The target is an (S)-ureidoglycine aminohydrolase cupin domain-containing protein from Pseudomonadota: MSLTIIDRSMTIARLHPWGSLSKLGAEILEGGDVQAYGDATHGAPADPINAGYFGTSKGTYRLVYPFSEQATILQGEVRITDESTGRSALFRAGDSWFVEKGTSTLWEVLSDSFTKHYLAFS

The starting design is a 70-residue minibinder: MTYEEMKEKFKENIKEAAEKGKIPADDETFEKIDKLFDENRDKYEKYLDPEGMFLLFMAFFNAFYSEYMQ

A model of the two together, with the target as the first chain:
Amino acid sequence: MSLTIIDRSMTIARLHPWGSLSKLGAEILEGGDVQAYGDATHGAPADPINAGYFGTSKGTYRLVYPFSEQATILQGEVRITDESTGRSALFRAGDSWFVEKGTSTLWEVLSDSFTKHYLAFS
Amino acid sequence: MTYEEMKEKFKENIKEAAEKGKIPADDETFEKIDKLFDENRDKYEKYLDPEGMFLLFMAFFNAFYSEYMQ
Repeated sequence: MSLTIIDRSMTIARLHPWGSLSKLGAEILEGGDVQAYGDATHGAPADPINAGYFGTSKGTYRLVYPFSEQATILQGEVRITDESTGRSALFRAGDSWFVEKGTSTLWEVLSDSFTKHYLAFS
Repeated sequence: MTYEEMKEKFKENIKEAAEKGKIPADDETFEKIDKLFDENRDKYEKYLDPEGMFLLFMAFFNAFYSEYMQ
């Protein structure tokens, strides 16, 4: 049991590389070889509740959410569209969202990269 | 997709990360990935559906980096 500080200045350069986002289950629409980065801050992904940093390089991609998530963007600028409703919003540092497991989302990373911190629920 | 196919995709991503990052992608590394996947099959094989695939990759990337990046 501990307090974990979430670093608002986190960038993808400070996160471990996971390689190509397309091989992790995303459909890449623009930006070529979009790269993914991440590190856990709490728990493991199979746990009922877990948290971590995640980010990508610039691109446009589709991702179906494998869990429900509350997240805050830390750096960068992204547009996220909920494809089930067509609702779209622009997110910058400090902006947050909640997304339900199974939601198909369209991501447009408008900056060179972005990072977020997420709390995931299985 | 089979558990073995998932392991091979993980190795492909590690090769890409190594080319763009500062981690080794040598024979020893890939043998350790084989061992990591073999030792954890019972815990994670149930996540081989589309909903669990990203979660499985997250689990193995977190485990791999914890073990290798000390």

The site includes a target strand running from His16 to Ser20, a helix carrying Lys23 and Leu24, and a loop around Pro45. The binder's first helix offers mostly polar contacts to the strand and Lys23, while its third lays hydrophobic side chains against the target's Trp18, Leu24 and Pro45. All structures and changes in binding here are computed, and none is measured.

Substitutions always refer to the binder. Each candidate is built on and compared with the current lead, initially the starting design.

Binder Asn62 rests on target Ala40, and binder Asp49 makes no lasting contact. Is the D49T, N62D candidate expected to outperform the starting design at binding?

Prediction: Yes, by a wide margin, and both substitutions carry forward. Asp62 lies against target Pro45, while Thr49 stays clear. Elsewhere, binder Glu16 hydrogen-bonds to target Gln35 and binder Lys22 reaches target Pro17. Neither substitution can be credited alone.

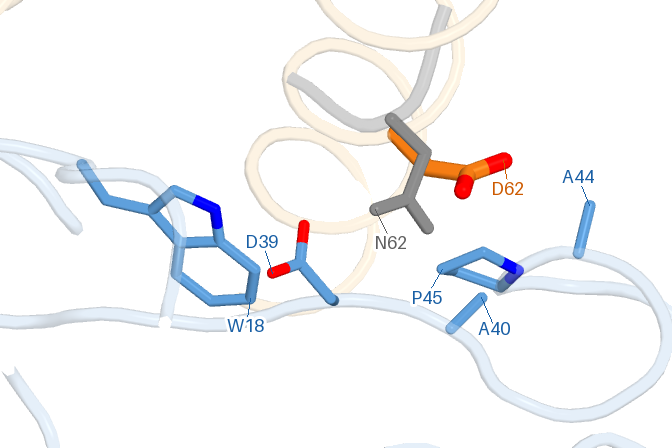
N62D beside target Trp18, Ala40 and Pro45, with the old side chain gray, the new one orange and the target's residues blue. Dashes in these pictures mark polar contacts in a single prediction; a bond that most other predictions lack is treated as absent in the text.

Binder Ala17 and Lys22 touch target Pro17, Lys22 also hydrogen-bonds to target Tyr37, and binder Asp62 meets target Pro45. How should A17Y, K22M and D62Y together affect binding?

Prediction: It becomes much weaker. Both tyrosines reach target Trp18, and Tyr62 hydrogen-bonds to target Tyr118. However, Met22 cannot bond to Tyr37, and binder Asn13 loses its bond to the Trp18 backbone. The large rings may displace existing contacts.

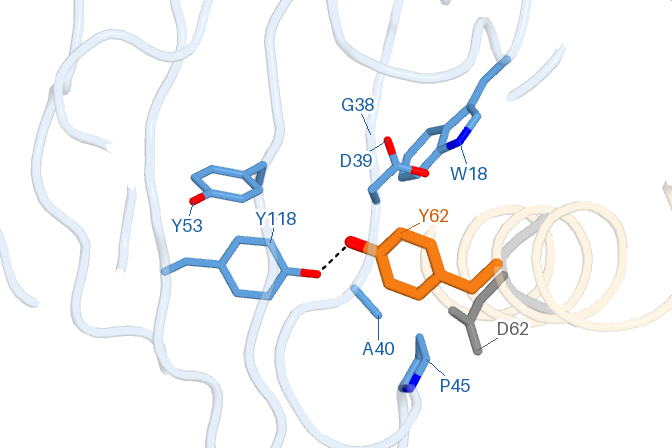
D62Y with target Trp18, Asp39, Ala40, Pro45 and Tyr118.

Binder Asn13 hydrogen-bonds to the backbone of target Trp18 and Ser20. Binder Met53 grazes target Leu24, and binder Phe61 covers Trp18 and Leu24. Do N13T, M53F and F61I improve predicted binding?

Prediction: No, they make it far worse, and the binder cannot be placed reliably. Threonine may be too short to replace asparagine's bonds, and isoleucine lacks a flat aromatic face.

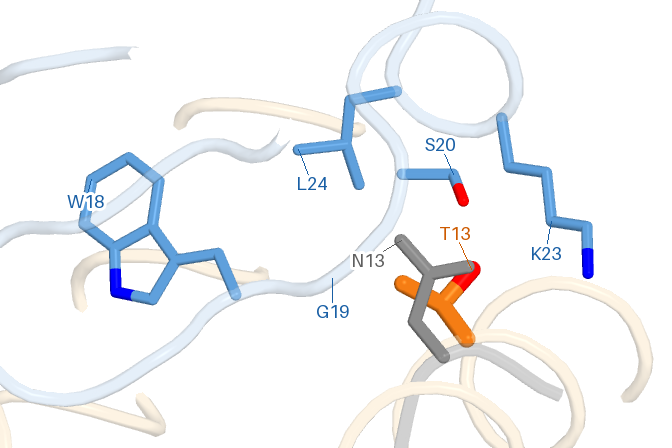
N13T laid onto the lead's pose, near target Trp18, Gly19 and Ser20.

Binder Glu12 forms a salt bridge with target Lys23, binder Ala59 touches target Pro45, and binder Gly52 has no regular partner. What is the expected outcome of E12N, G52P and A59V?

Prediction: Binding is likely to be severely impaired, and no dependable complex emerges. Asparagine removes the charge facing Lys23, while proline and valine could both unsettle the third helix.

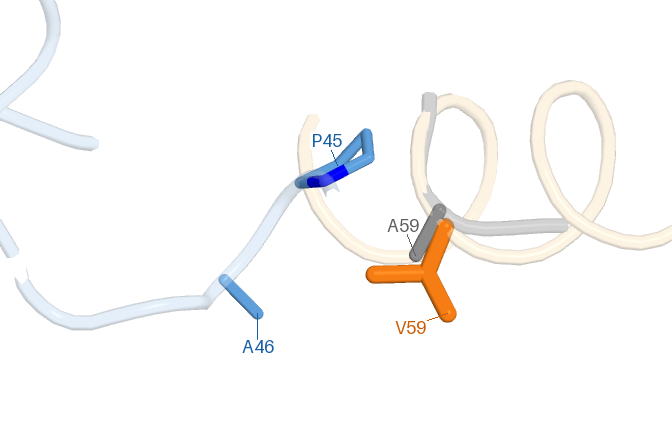
A59V beside target Pro45 and Ala46.

Binder Glu12 pairs with target Lys23, binder Asn13 grips the strand's backbone, and binder Tyr47 brushes target Ala46. Should the E12D, N13W, Y47F candidate outperform the current lead?

Prediction: No, it underperforms badly. The shorter Asp12 loses Lys23, and Phe47 still only brushes Ala46. Trp13 keeps the bond to target Trp18 but not to Ser20, suggesting that a small amide fits this strand better.

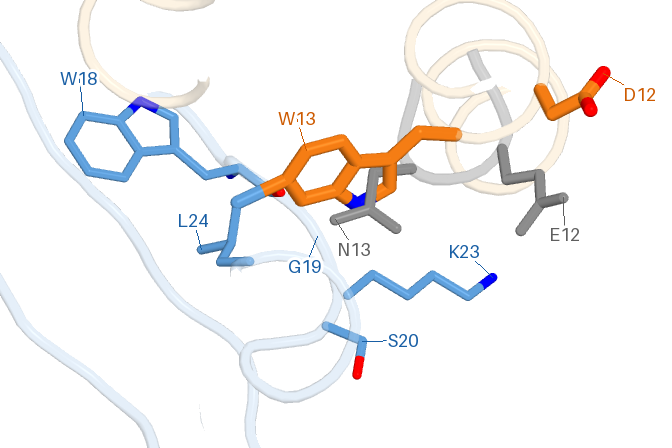
N13W and E12D with target Trp18, Ser20 and Lys23.

Binder Glu16 hydrogen-bonds to target Ser20 and Gln35 but lies near the like-charged Asp33. Binder Phe61 covers target Trp18 and Leu24, and binder Tyr65 lies on target His16 and Pro17, bonding to the latter's backbone. How is a candidate with E16Q, F61E and Y65N expected to bind?

Prediction: Far more weakly, with no trustworthy pose. Any relief of repulsion at Asp33 is probably outweighed by losing two rings and putting a charge against a hydrophobic patch.

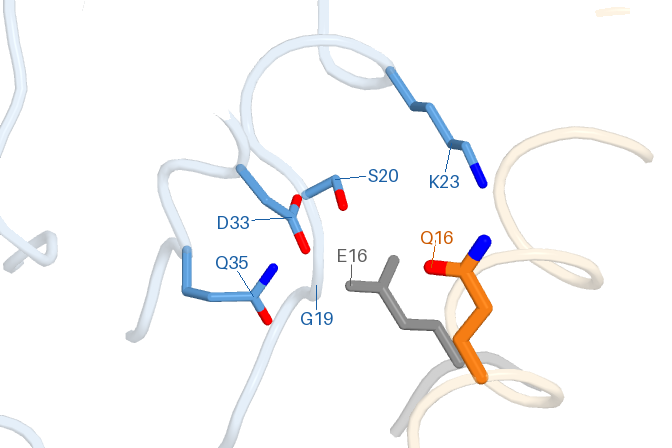
E16Q overlaid on the lead's pose, near target Ser20, Asp33 and Gln35.

Do E16L, F61L and Y65N, which replace the same polar contact and two rings, improve predicted binding?

Prediction: No, it is much worse, and the binder's position is again uncertain. Keeping position 61 hydrophobic is not enough here, perhaps because Leu16 cannot make side-chain hydrogen bonds and Asn65 offers little surface.

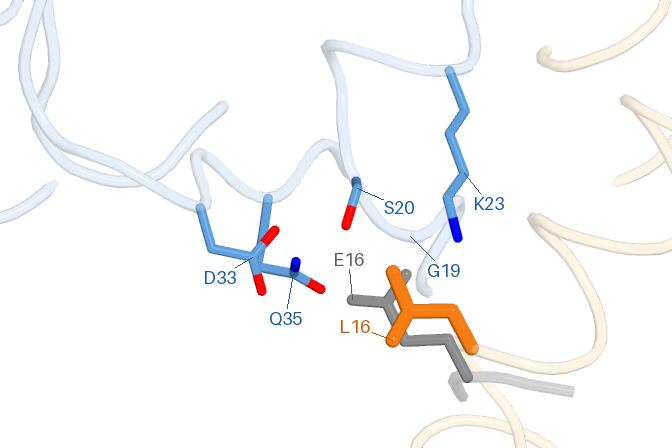
E16L overlaid on the lead's pose, near target Ser20, Lys23 and Gln35.

Binder Asn13, Phe61 and Tyr65 all contact the target's strand. What outcome is expected from N13Q, F61L and Y65L?

Prediction: Binding is likely to suffer greatly, and no convincing arrangement is found. Glutamine may put its amide out of register with the backbone, while leucines may cover the strand less well than rings.

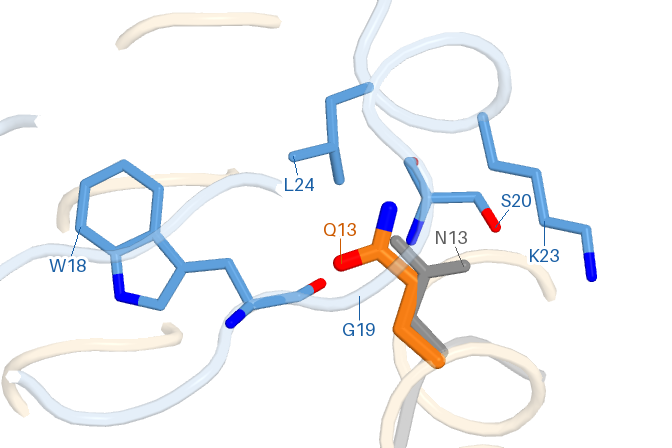
N13Q laid onto the lead's pose, beside target Trp18, Gly19 and Ser20.

Binder Gly52 and Ser66 have no stable contacts, whereas binder Phe61 sits on target Trp18 and Leu24. Is the G52D, F61Y, S66K candidate expected to outperform the current lead?

Prediction: No, it falls far behind, without a reliable pose. Burying tyrosine's hydroxyl could be costly, though the effects of the new charges cannot be separated from it.

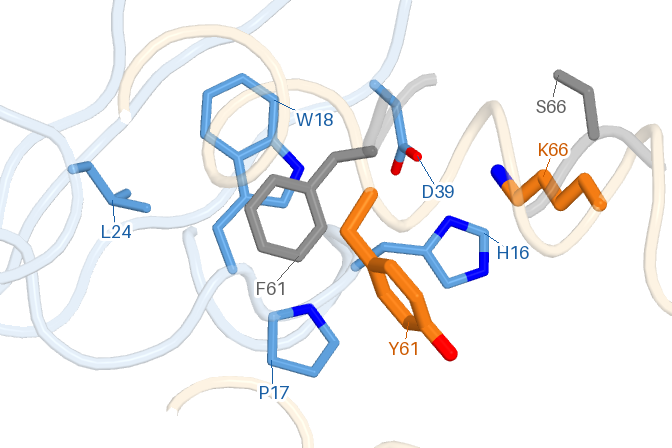
F61Y and S66K laid onto the lead's pose, with target Pro17, Trp18, Leu24 and Asp39.

Binder Glu39, Gly52 and Ser66 all lack a steady partner. How should E39K, G52N and S66K affect binding?

Prediction: It becomes tighter, and all three join the lead. Lys66 hydrogen-bonds to the backbone of target Gly43, Asn52 grazes target Pro66, and Lys39 stays clear. Binder Glu16 trades target Gln35 for a salt bridge with target Lys23. These links may explain the gain, and S66K alone seems unlikely to have caused the previous loss.

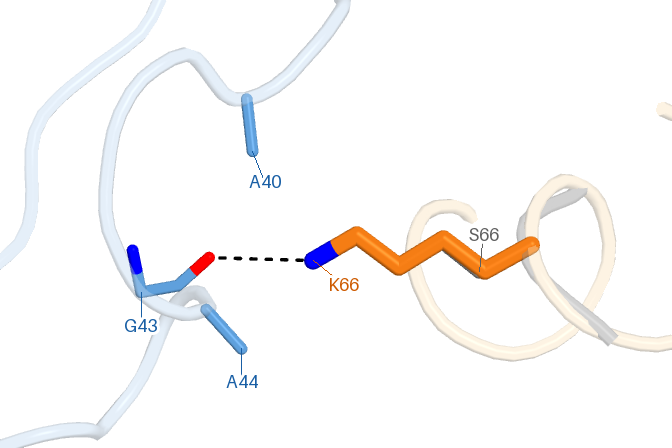
S66K near target Ala40, Gly43 and Ala44.

Binder Ala59 touches target Pro45, binder Phe61 covers target Trp18 and Leu24, and binder Tyr65 bonds to target Pro17. Do A59M, F61L and Y65F improve predicted binding?

Prediction: No, they make it worse. Met59 adds target Ala46 and Leu61 keeps both partners, but Phe65 has no hydroxyl to bond with Pro17. That loss, and binder Glu16's lost bond to the target Ser20 backbone, may contribute.

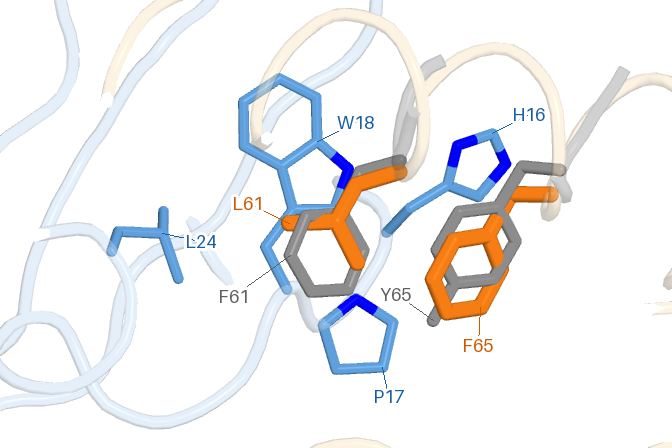
Y65F and F61L against target His16, Pro17, Trp18 and Leu24.

Binder Lys9 skims target Lys23, binder Phe57 and Phe61 share target Leu24, and Phe61 also covers target Trp18. What is the expected outcome of K9R, F57R and F61H?

Prediction: Binding is likely to be heavily impaired. Arg9 loses contact. Arg57 and His61 bond to the backbone of target Lys23 and Trp18 respectively, but His61 leaves Leu24. Polar bonds seem a poor exchange for this hydrophobic cover.

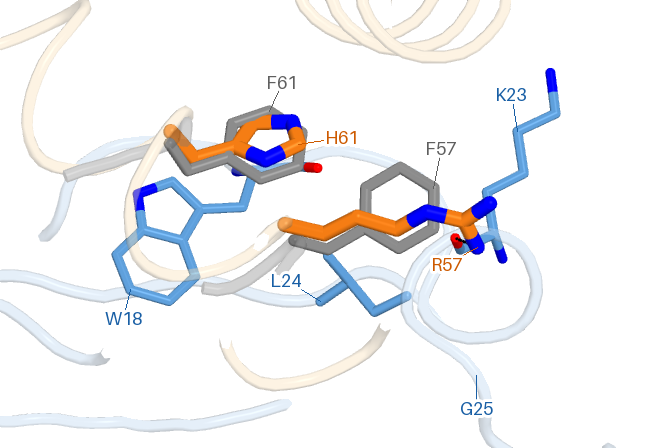
F57R and F61H with target Trp18, Lys23 and Leu24.

Binder Glu12 lies against target Lys23, binder Ala17 touches target Pro17, and binder Met58 nestles among target Trp18, Pro45, Phe67 and Tyr118. Should the E12A, A17P, M58Y candidate outperform the current lead?

Prediction: No, it does far worse. Positions 12 and 17 lose their contacts, and proline probably distorts the first helix. Tyr58 hydrogen-bonds to Tyr118 but misses Phe67, suggesting a poorer fit.

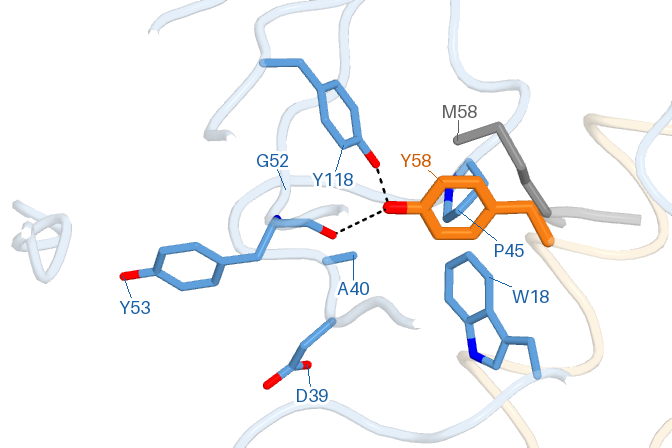
M58Y among target Trp18, Pro45 and Tyr118.

Binder Ile23 has no lasting contact, binder Asn52 grazes target Pro66, and binder Phe61 spans target Trp18 and Leu24. How is a candidate with I23K, N52G and F61L expected to bind?

Prediction: Much more weakly. Neither new residue at 23 or 52 engages the target, and Leu61 keeps only Trp18. Binder Met58 also loses target Phe67, so the hydrophobic center may loosen.

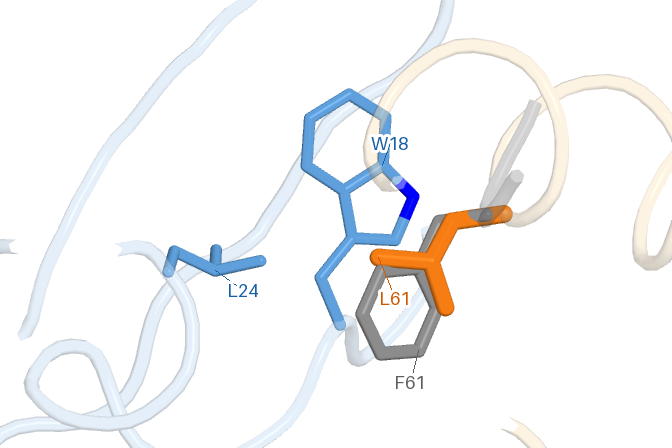
F61L beside target Trp18 and Leu24.

Binder Asn52 lightly touches target Pro66, and binder Ala59 meets target Pro45. Do N52R and A59L improve predicted binding?

Prediction: No, they are roughly neutral, and the lead stands. Arg52 finds no steady partner and Leu59 keeps Pro45. Position 59 apparently has room for a larger side chain, without evident benefit.

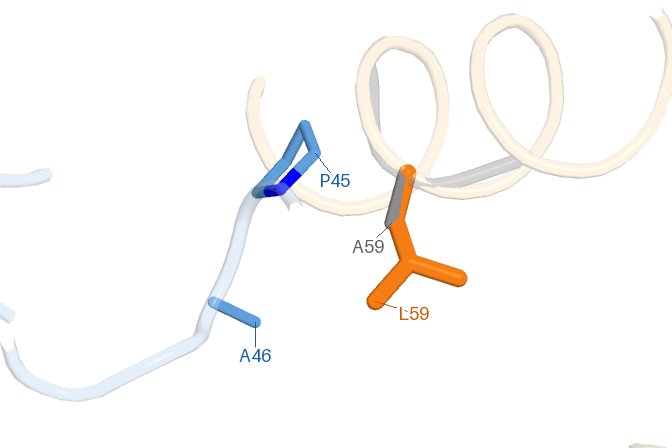
A59L next to target Pro45 and Ala46.

Binder Ala17 touches target Pro17, binder Glu51 brushes target Pro66, and binder Lys32 has no steady contact. What outcome is expected from A17L, K32A and E51A?

Prediction: Binding is likely to improve, and all three are kept. Leu17 covers target Pro17, Trp18 and Gly19, while binder Ile23 now reaches Pro17. The alanines add no contacts. Leucine plausibly fills space without the bulk of the earlier tyrosine, although its effect is not isolated.

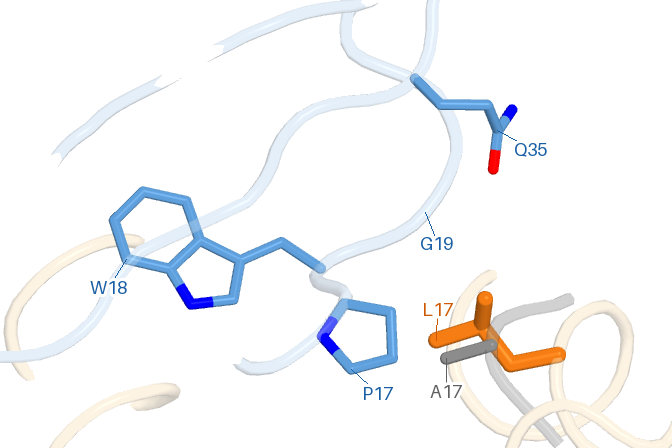
A17L against target Pro17, Trp18 and Gly19.

Binder Lys9 skims target Lys23, binder Ala51 brushes target Pro66, and binder Met58 occupies the pocket between target Trp18, Pro45, Phe67 and Tyr118. Is the K9Q, A51L, M58L candidate expected to outperform the current lead?

Prediction: No, it trails by a long way. Gln9 settles against Lys23 and Leu51 against target Val64 and Pro66, but Leu58 misses Phe67 and Tyr118. Branched leucine seems to lack methionine's reach.

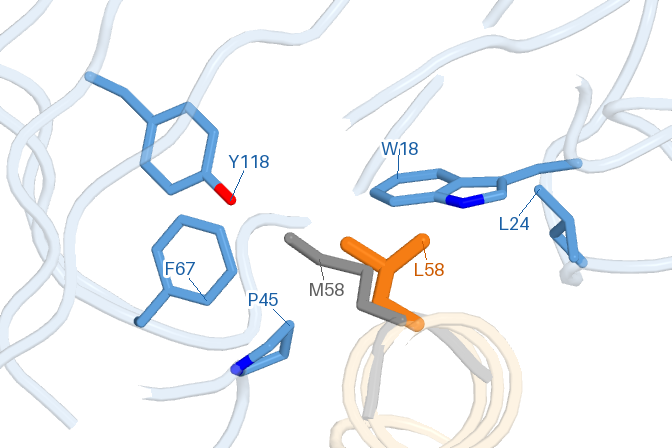
M58L with target Trp18, Pro45, Phe67 and Tyr118.

Binder Phe54 contacts target Leu24, Phe54 and Leu63, binder Met58 fills its pocket, and binder Tyr65 bonds to target Pro17. How should F54W, M58R and Y65F affect binding?

Prediction: It becomes far weaker. Trp54 adds target Pro66 and Phe67, and Arg58 keeps methionine's neighbors, but probably buries a charge among them. Phe65 loses the Pro17 bond, and binder Lys66 lets go of target Gly43.

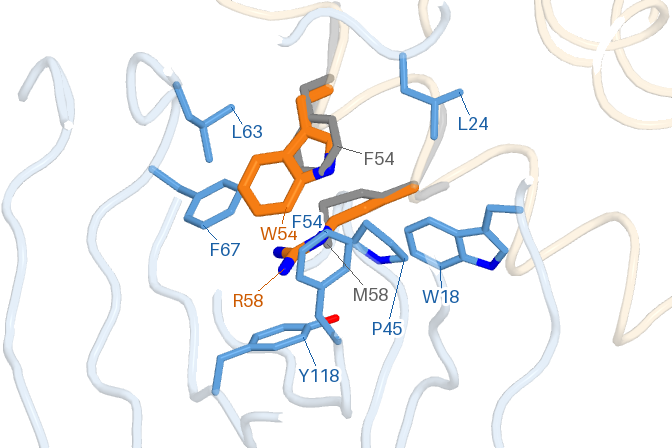
F54W and M58R among target Trp18, Leu24, Phe54, Leu63, Phe67 and Tyr118.

Binder Met53 grazes target Leu24 and Gly25, binder Phe54 meets target Leu24, Phe54 and Leu63, and binder Asp62 rests on target Pro45. Do M53L, F54L and D62T improve predicted binding?

Prediction: No, they make it much worse. Leu53 and Thr62 keep their predecessors' contacts, but Leu54 gives up its hydrophobic partners for target Pro66. That vacated patch is the likeliest cause.

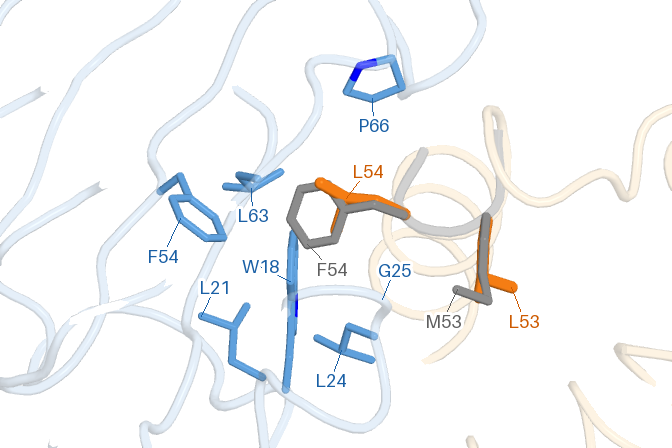
F54L and M53L near target Leu24, Phe54, Leu63 and Pro66.

The best design overall carries A17L, K32A, E39K, D49T, E51A, G52N, N62D and S66K. It is predicted to bind far better than the start, through a confidently modelled interface: MTYEEMKEKFKENIKELAEKGKIPADDETFEAIDKLFDKNRDKYEKYLTPANMFLLFMAFFDAFYKEYMQ

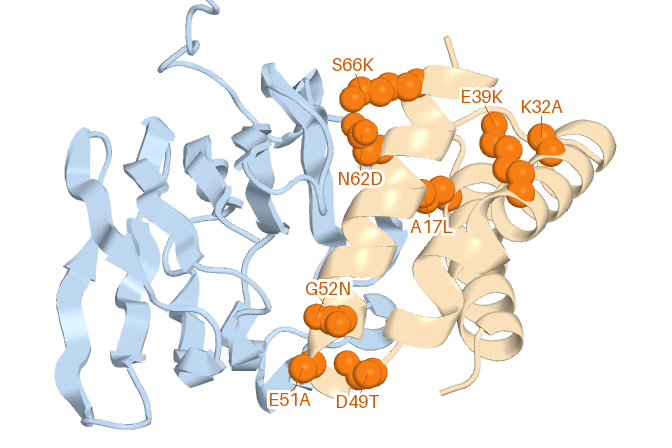
The final complex, with the target pale blue, the binder pale orange and the side chains that differ from the start as orange spheres.

Because substitutions come in groups, preferences at single positions are inferences. The predictions favor a hydrophobic center on the binder's third helix: phenylalanines at 54, 57 and 61 around target Leu24, and a long, uncharged methionine at 58 reaching target Trp18, Pro45, Phe67 and Tyr118. Along the target's strand, they favor binder Asn13 and Tyr65 for backbone hydrogen bonds, with a medium-sized hydrophobic residue such as leucine at 17. At the edges, they favor binder Glu12 and Glu16 facing target Lys23, binder Asp62 beside target Pro45, and binder Lys66 reaching target Gly43. They disfavor prolines in the helices, charged or polar groups in the hydrophobic center, smaller replacements for its rings, and bulk that adds contacts at the expense of the strand's hydrogen bonds.